Engineer: What chemical problem does this site pose? The target is an anti-sigma factor antagonist from Planctomycetota, and the binder is a small helical protein.
Target sequence: MTNKVFRLERDGNVLIVIPQGDASGFRYHDVHQESNTTLQVLDDPSLVHVVVDFTSEQMLGSIIISVVIKVCRKVSGKGGKAVFCNASADMLEVLQTMNLTRMWTHYLSRSEAIAAVRAD
Starting binder sequence: NPFDLNDPEGKGFKFVVEFILEERAGIPVTREMKRRIERAMREHPELFEGKPTSEQVRKFFREVVGDQVKDREEFEKIVRALKKLL

Backbone model:
Amino acid sequence: MTNKVFRLERDGNVLIVIPQGDASGFRYHDVHQESNTTLQVLDDPSLVHVVVDFTSEQMLGSIIISVVIKVCRKVSGKGGKAVFCNASADMLEVLQTMNLTRMWTHYLSRSEAIAAVRAD
Amino acid sequence: NPFDLNDPEGKGFKFVVEFILEERAGIPVTREMKRRIERAMREHPELFEGKPTSEQVRKFFREVVGDQVKDREEFEKIVRALKKLL
Repeated sequence: MTNKVFRLERDGNVLIVIPQGDASGFRYHDVHQESNTTLQVLDDPSLVHVVVDFTSEQMLGSIIISVVIKVCRKVSGKGGKAVFCNASADMLEVLQTMNLTRMWTHYLSRSEAIAAVRAD
Repeated sequence: NPFDLNDPEGKGFKFVVEFILEERAGIPVTREMKRRIERAMREHPELFEGKPTSEQVRKFFREVVGDQVKDREEFEKIVRALKKLL
């Protein structure tokens, strides 16, 4: 039984990626492996959009943010929509300072985020 | 440990710094700039020894960008964000 760095859920054609808060307790190899697995899951053509759900109450480290960026870029590069939701005030400040929320909109709830990526 | 177990050599942090330079500050991340970031990281190991002060992060970022971020408020916003990720 291994804790996952990224919990992955699926809602139709939307992949929901849930970073597991402070990953400092995870080994680099596990972070690297789960990053690659997450990116490979997006090779499935039935997954079109991504919602990154920051429901964790802990601040994410730099390596995790870099993976989030790569995931969102991959979806956007395929013509899908990527969005964020549920970021804490501190996490949202970081996302805004990095200009990530200009690229990928942040919503207050997972339900709103899923609705937004499905809106045409 | 100068880097945490899941970010050895600070690759994630370096990526974040590069991203902020290009996407927030409008500073091209050339090969020379990548070398400046790596050097600054090596010369400021205190950043990676747990809970750096704002002044320590500020010194690091000033070494990376020099005078290229002229707006003081913008500079300090970036410093604050970097500190939260360390």

Analyst: The target offers a greasy patch, with Ile63, Ile65, Ile69, Val94, Met98, Leu100 and Met103, broken up by polar Ser62, Ser66 and Thr97. Around it sit acidic Asp90 and Glu93 and basic Lys70 and Arg73. A binder must cover the grease without stranding those charges. This one uses its helices 1 and 4. Every structure here is a computer model, and every binding effect is a prediction scored from such models, not a measurement.

Engineer: Take G12A on helix 1 with A81V on helix 4. Does this mutant enhance binding to the target?

Analyst: Yes, it is predicted to enhance binding. The binder's Gly12 hardly meets the target, while Ala12 rests against the target's Ser62 and Ile63. Val81 keeps Ala81's contact with Thr97 and adds Val94. Contacts from the binder's Leu5 and Asp7 are lost. The added nonpolar surface probably helps, though the two substitutions aren't separated. Both carry forward into the parent sequence.

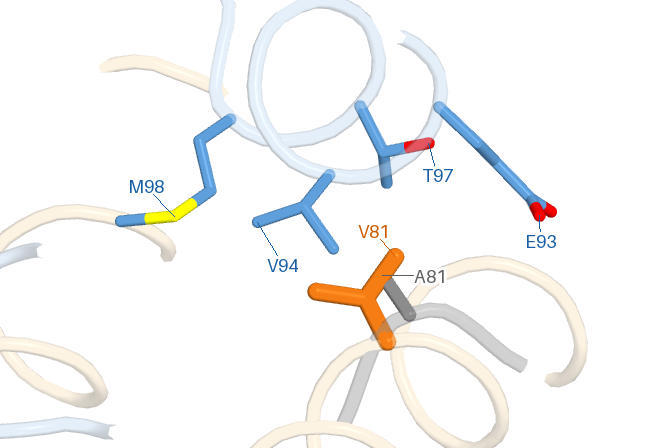
A81V, with the old side chain in gray, the new one in orange and the target's Glu93, Val94, Thr97 and Met98 in blue. These views use one predicted model apiece and draw its polar contacts as dashes; some don't hold up in repeat predictions, and the text doesn't count them.

Engineer: True or false: E9Q on helix 1 plus K77R on helix 4 strengthens binding.

Analyst: False; predicted binding is essentially unchanged. Residue 9 grazes the target's Ile63 as either Glu or Gln. Arg77 does reach the target's Thr97, which Lys77 only brushes, but that contact seems to add little. The parent sequence stays.

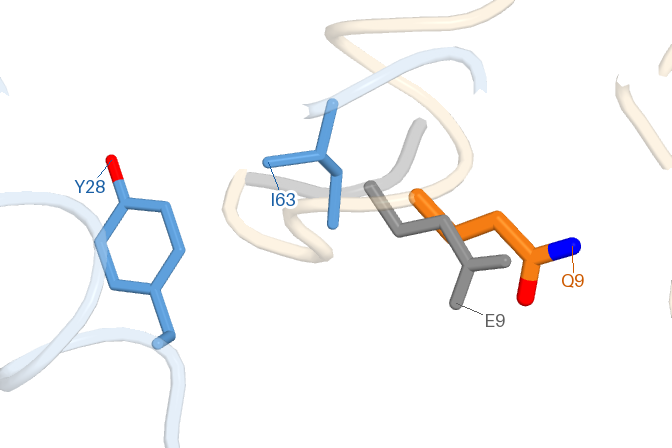
E9Q beside the target's Tyr28 and Ile63.

Engineer: Could A12Y, F13T and V16N on helix 1, with V81Y on helix 4, boost the binder's affinity?

Analyst: No, the mutant is predicted to bind far worse. Tyr12 touches more of the target than Ala12 did, adding Tyr28 and Ser66. But Thr13 nearly loses Ser62, Asn16 swaps Val16's contact with Met98 for a hydrogen bond to Ser62's backbone, and Tyr81 loses Val94. Putting polar Asn where Val met a greasy residue may be part of the cost. The parent sequence stays.

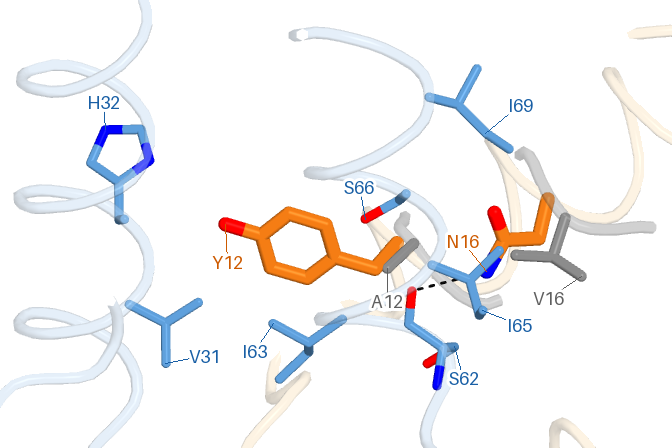
A12Y and V16N near the target's Val31, His32, Ser62, Ile63, Ile65, Ser66 and Ile69.

Engineer: So if I introduce E9L, A12M and R24M on helix 1 and L85W on helix 4, does binding go down?

Analyst: Yes, it is predicted to drop a long way. Leu9, Met12 and Trp85 all find nonpolar contacts, and Trp85 reaches the target's Ile65 and Met98. Met24, however, gives up Arg24's hydrogen bonds to Asn99 and to the backbone of Gln96 and Thr97. The binder's Arg80 and Lys84 also lose salt bridges, to Glu93 and Asp90. Lost polar pairing probably outweighs the extra grease. Nothing carries forward.

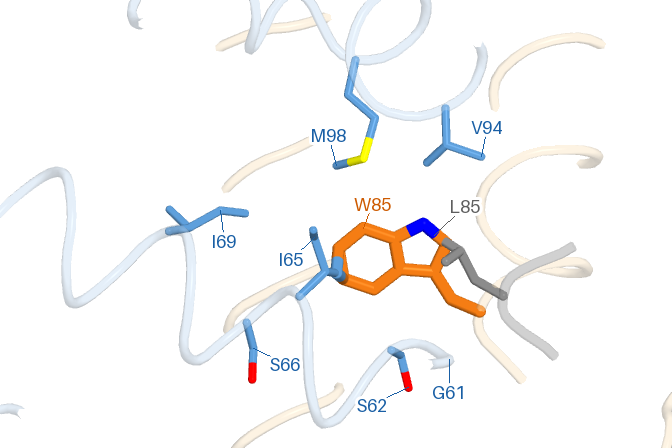
L85W among the target's Gly61, Ser62, Ile65, Ser66, Ile69, Val94 and Met98.

Engineer: True or false: A12K, F15R, F19E and R24S, all on helix 1, would outperform the parent sequence.

Analyst: False, it is predicted to underperform badly. Lys12 lies near the target's Lys70, a like charge. Arg15 loses Phe15's hold on Ser66 and Ile69. Glu19 gains a salt bridge with Arg73 but abandons Ile69, Leu100 and Met103, and Ser24 drops Arg24's hydrogen bonds. Charge replacing aromatic surface is a likely cause, though no single substitution can be blamed. The parent sequence stays.

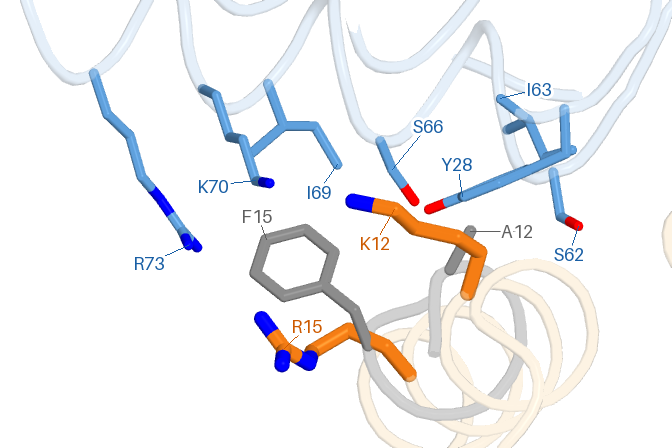
A12K and F15R near the target's Tyr28, Ser62, Ile63, Ser66, Ile69, Lys70 and Arg73.

Engineer: Describe the binding consequence of E9P on helix 1 with I78K on helix 4.

Analyst: Decline, and a large one by prediction. Pro9 actually gains contact with the target's Tyr28 and Ile63, while residue 78 only grazes Thr97 before and after. Arg24 loses one hydrogen bond, to Thr97's backbone. These contacts don't account for so large a fall. The parent sequence stays.

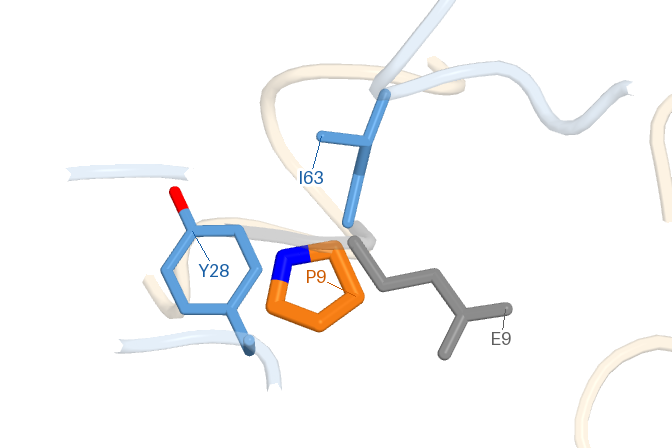
E9P beside the target's Tyr28 and Ile63.

Engineer: Does the helix 1 pair F15A and E23D enhance binding?

Analyst: No, it is predicted to reduce binding. Phe15 covers the target's Ser66 and Ile69; Ala15 has no steady contact. Asp23 keeps the backbone hydrogen bond to Asn99 that Glu23 made. The lost aromatic surface is the likelier reason, but the pair was not split. The parent sequence stays.

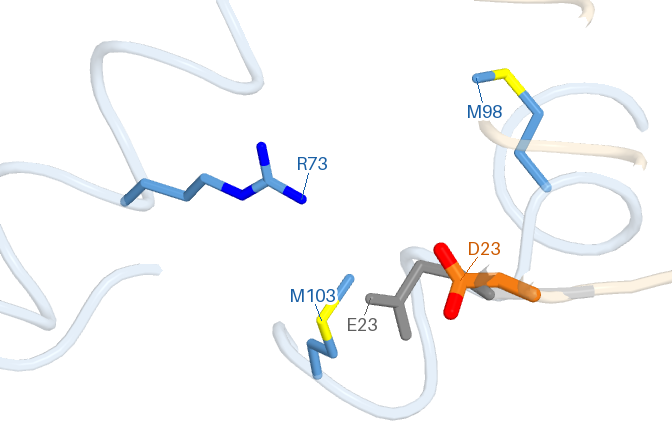
E23D near the target's Arg73, Met98 and Met103.

Engineer: True or false: E23Y on helix 1 plus K84D on helix 4 strengthens binding.

Analyst: False; binding is predicted to get weaker. Tyr23 keeps the backbone bond to Asn99 and adds a hydrogen bond to Arg73. Lys84, though, forms salt bridges with the target's Asp90 and Glu93, and Asp84 forms none. An acid facing two acids is a plausible reason. The parent sequence stays.

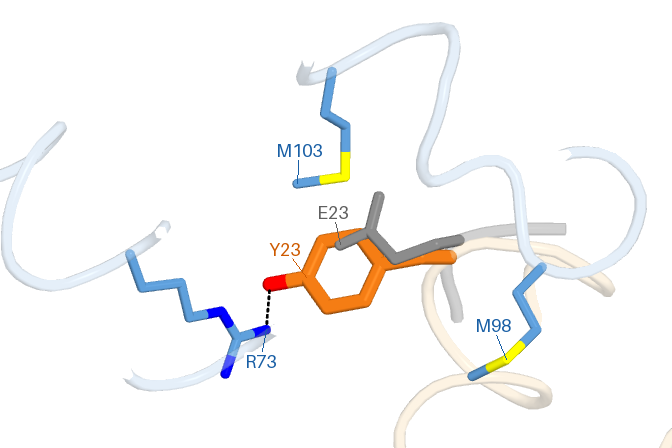
E23Y near the target's Arg73, Met98 and Met103.

Engineer: Could A12W on helix 1 with L85K on helix 4 boost affinity?

Analyst: No, it is predicted to cut binding heavily. Ala12 sat on the target's Ser62 and Ile63, and Leu85 on Leu60, Gly61 and Val94. The model cannot settle where Trp12 or Lys85 goes, so new contacts can't be read. Bulk at 12 and charge at 85 both look poorly suited to those places. The parent sequence stays.

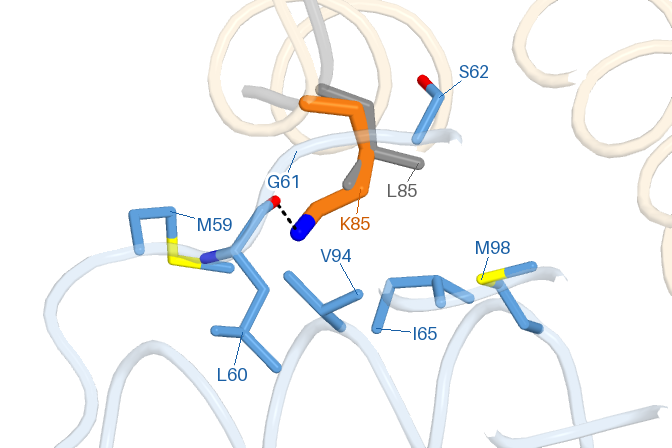
L85K near the target's Met59, Leu60, Gly61, Ser62, Ile65, Val94 and Met98.

Engineer: So if I introduce F13T and E23S on helix 1, does binding go down?

Analyst: No, it is predicted to hold steady. Thr13 replaces Phe13's packing on the target's Ser62 with a hydrogen bond to the same residue. Ser23 retains the backbone bond to Asn99 and adds one to Met98's backbone. Polar contacts may be making up for the lost bulk. The parent sequence stays.

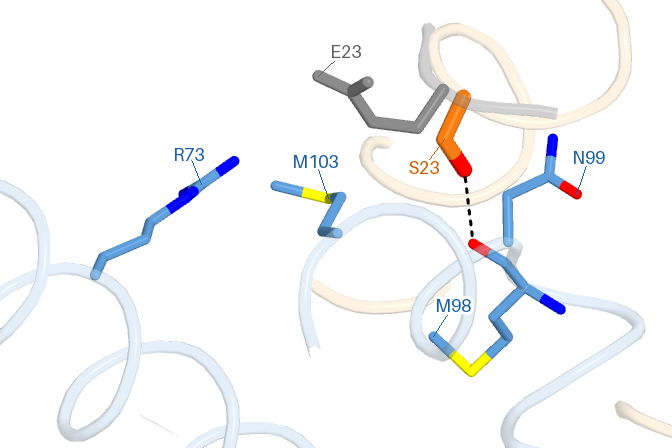
E23S near the target's Arg73, Met98, Asn99 and Met103.

Engineer: True or false: F13N with R24D, again on helix 1, would outperform the parent sequence.

Analyst: False, it is predicted to fall far short. Asn13 hydrogen-bonds to the target's Ser62, much as Thr13 did. Asp24 merely brushes Thr97 and Asn99, where Arg24 made several hydrogen bonds. That loss is the likelier cause, though the two substitutions came together. The parent sequence stays.

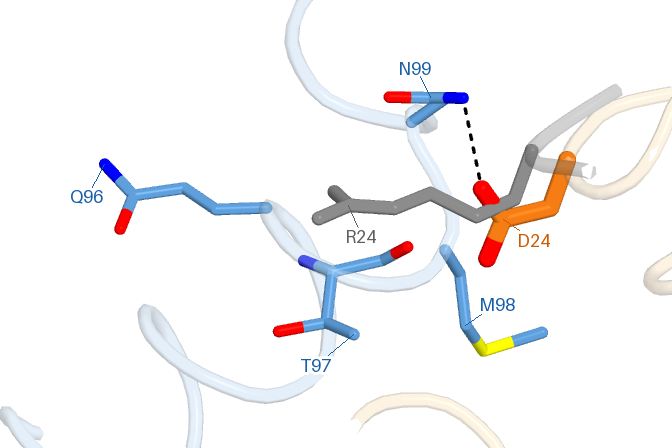
R24D near the target's Gln96, Thr97, Met98 and Asn99.

Engineer: A verdict on F15Y on helix 1 with K84G on helix 4?

Analyst: None; the two are predicted to bind about equally. Tyr15 keeps Phe15's contacts with the target's Ser66 and Ile69, then adds Lys70 and a hydrogen bond to Arg73. Gly84 loses both of Lys84's salt bridges. A gain at 15 may be offsetting a loss at 84, but this mutant can't show it. The parent sequence stays.

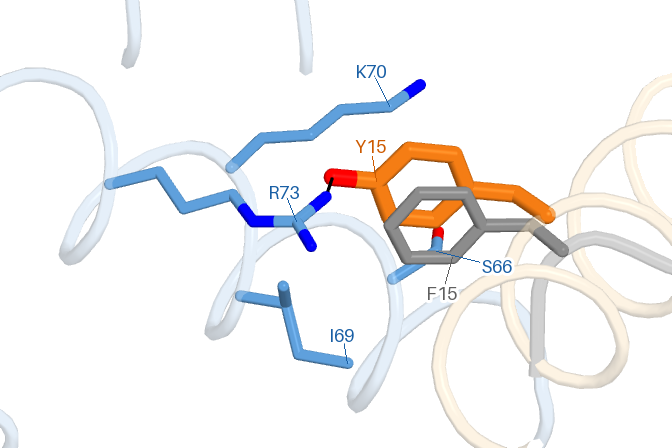
F15Y near the target's Ser66, Ile69, Lys70 and Arg73.

Engineer: Does E32G on helix 2, with E74L and K77R on helix 4, enhance binding?

Analyst: Yes, it is predicted to enhance binding. The contacts barely say why: residues 32 and 74 have no steady target contact before or after, and residue 77 still only brushes Thr97. Val16 gains the target's Ile65. Removing two acids changes the binder's overall charge, but whether that matters is unknown. All three substitutions join the parent sequence.

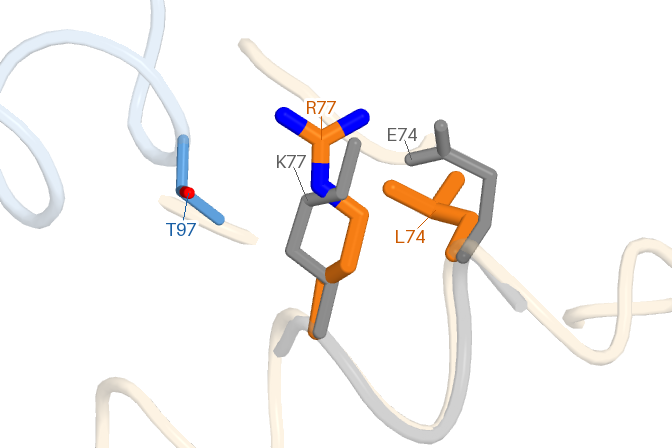
K77R and E74L, with the target's Thr97.

Engineer: True or false: F19L and I20L on helix 1, with V81A on helix 4, strengthens binding.

Analyst: False; binding is predicted to get weaker. Leu19 keeps the target's Ile69 and Met98 but loses Arg73, Leu100 and Met103, which Phe19 also covered. Leu20 holds Met98 and adds Thr97, while Ala81 gives up Val94. The smaller side chains at 19 and 81 probably leave grease uncovered. The parent sequence stays.

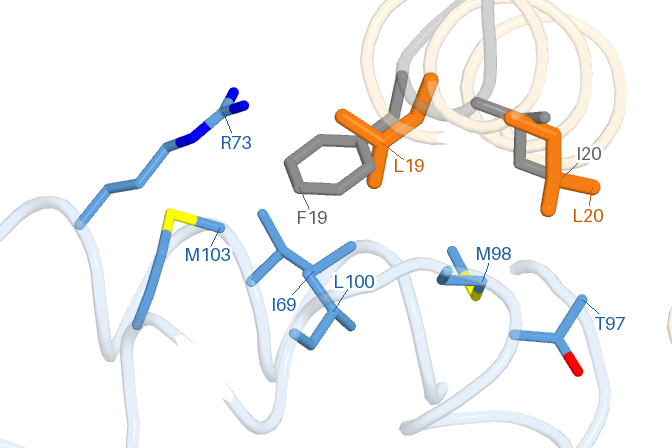
F19L and I20L near the target's Ile69, Arg73, Thr97, Met98, Leu100 and Met103.

Engineer: Could P8A and R24Q on helix 1, with K84R and L85M on helix 4, boost affinity?

Analyst: No, it is predicted to reduce binding. Ala8 still meets the target's Tyr28. Gln24 keeps a hydrogen bond to Thr97's backbone but loses the one to Asn99. Arg84 touches Asp90 without the salt bridges Lys84 made, and Met85 trades Leu60 for Ile65 and Val94. Weaker polar pairing at 24 and 84 is a reasonable suspect. The parent sequence stays.

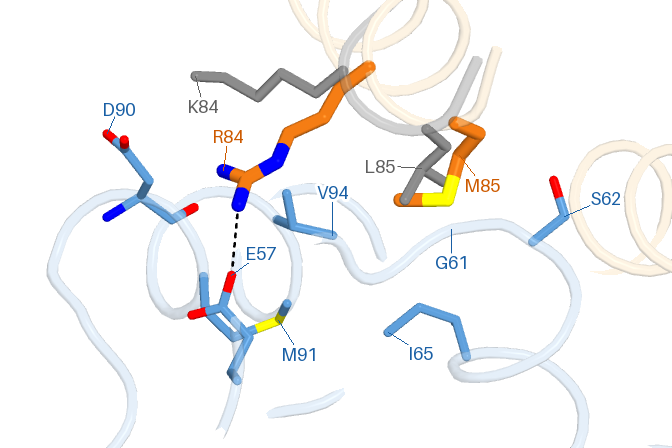
L85M and K84R near the target's Glu57, Gly61, Ser62, Ile65, Asp90, Met91 and Val94.

Engineer: So if I introduce R77N and L85Y, both on helix 4, does binding go down?

Analyst: Yes, it is predicted to drop sharply. Tyr85 touches more of the target than Leu85, adding Ser62, Ile65, Val94 and Met98. Yet Val16 loses Ile65 and Met98, and Arg24 loses its bond to Asn99. The larger ring may be displacing helix 1's contacts. Asn77 only grazes Thr97, as Arg77 did. The parent sequence stays.

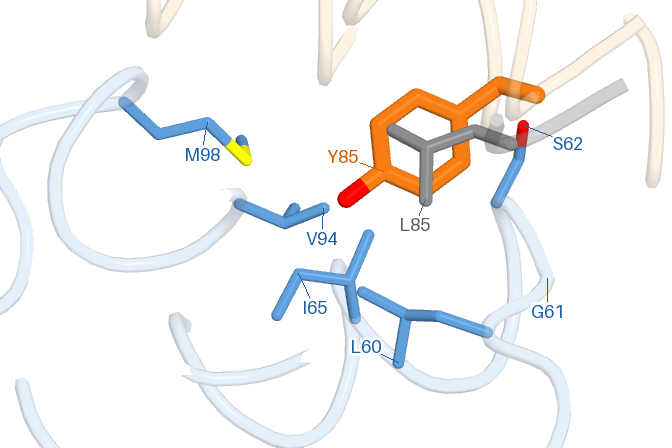
L85Y near the target's Leu60, Gly61, Ser62, Ile65, Val94 and Met98.

Engineer: True or false: R24Q on helix 1, with R77Q and L85E on helix 4, would outperform the parent sequence.

Analyst: False, it is predicted to underperform by a wide margin. Glu85 hydrogen-bonds with the target's Ser62 but loses Leu85's packing on Leu60 and Gly61. Gln24 again loses the bond to Asn99, and Gln77 changes little. A charged side chain in a greasy spot is a likely cost. The parent sequence stays.

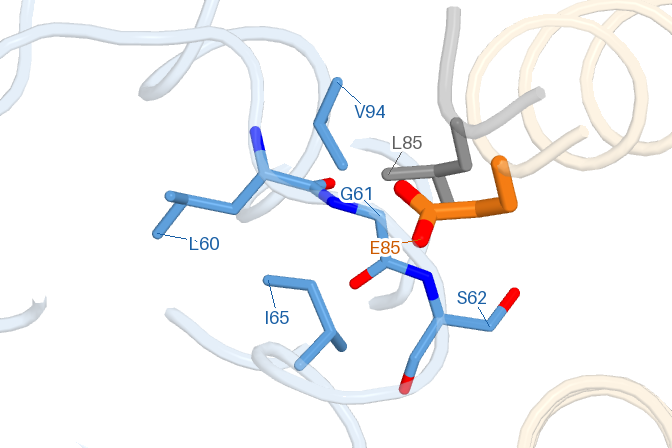
L85E near the target's Leu60, Gly61, Ser62, Ile65 and Val94.

Engineer: A verdict on A12V with E23R on helix 1?

Analyst: Decline, again a large one by prediction. Val12 touches the same target residues as Ala12, Ser62 and Ile63. In the current parent sequence Glu23 forms a salt bridge with the target's Arg73; Arg23 loses it and sets two positive charges in the same area. That is the likelier reason, though Val12 isn't cleared. The parent sequence stays.

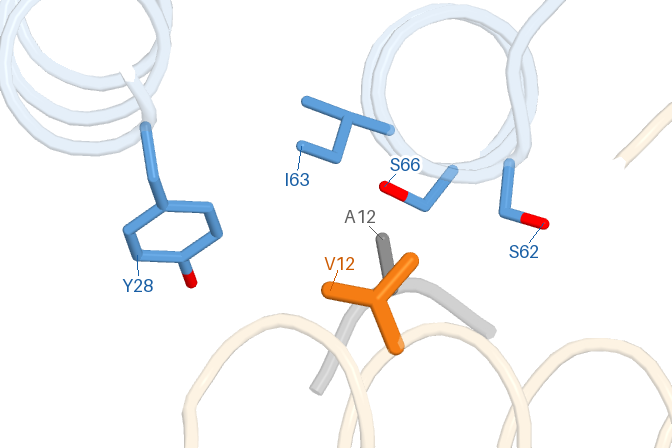
A12V near the target's Tyr28, Ser62, Ile63 and Ser66.

Engineer: Does N1S and D7N in the leading loop, with E9Q and A25L on helix 1, enhance binding?

Analyst: Yes, it is predicted to enhance binding. Gln9 now rests on the target's Ile63, which Glu9 only grazed, and Leu85's backbone gains a hydrogen bond to Ser62. Asn7 loses a faint touch on Tyr28, and residues 1 and 25 have no steady contact either way. An uncharged side chain may suit Ile63 better, but the credit can't be assigned. All four substitutions carry forward.

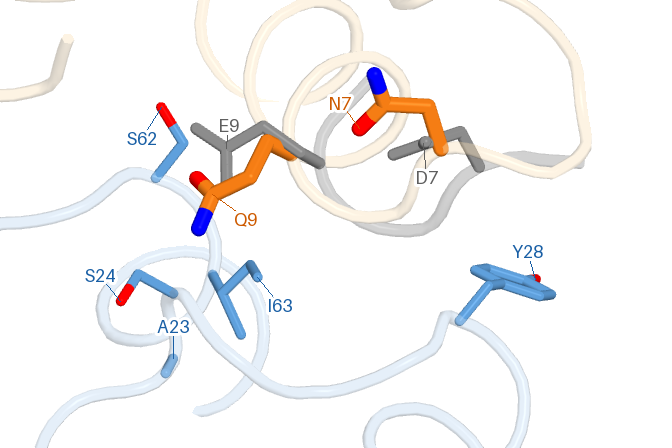
E9Q and D7N near the target's Ala23, Ser24, Tyr28, Ser62 and Ile63.

Engineer: Which design is the best overall, then?

Analyst: This last mutant, which is predicted to bind far better than the starting design. It carries G12A, A81V, E32G, E74L, K77R, N1S, D7N, E9Q and A25L.
Final binder sequence: SPFDLNNPQGKAFKFVVEFILEERLGIPVTRGMKRRIERAMREHPELFEGKPTSEQVRKFFREVVGDQVKDRELFERIVRVLKKLL

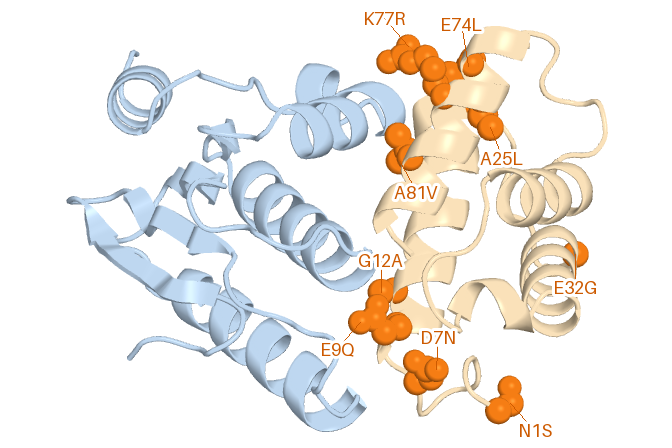
The whole final complex, target in pale blue and binder in pale orange, with side chains that differ from the start as orange spheres.

Engineer: What does this target want from a binder?

Analyst: The predictions favor a helix 1 that is nonpolar where it meets the grease. Phe19 spans Ile69, Met98, Leu100 and Met103, and both replacements, Leu and Glu, came in weaker mutants. Position 15 favors an aromatic: Tyr was tolerated, while Ala and Arg came in losing sets. Val16 suits Ser62 and Met98. Position 12 favors small Ala, since every larger side chain tried there came in a much weaker mutant, always with company. Position 13 is more forgiving, as Thr held level in one pairing.

Polar partners matter at the rim. Arg24 is favored for its hydrogen bonds around Gln96 to Asn99; Met, Ser, Asp and Gln all came in weaker mutants. Glu23 suits Arg73, although Ser held level when the parent model showed no salt bridge there.

On helix 4, Leu85 is favored over the larger, charged or more flexible side chains tried, and Val81 over Ala or Tyr. Basic residues at 80 and 84 match Glu93 and Asp90, but Gly84 held level beside Tyr15, so Lys84 may not be essential. Avoid acids facing those acids, charge buried in the grease, and bulk added only to gain contacts. Most substitutions were tested together, so these are leanings, not proofs.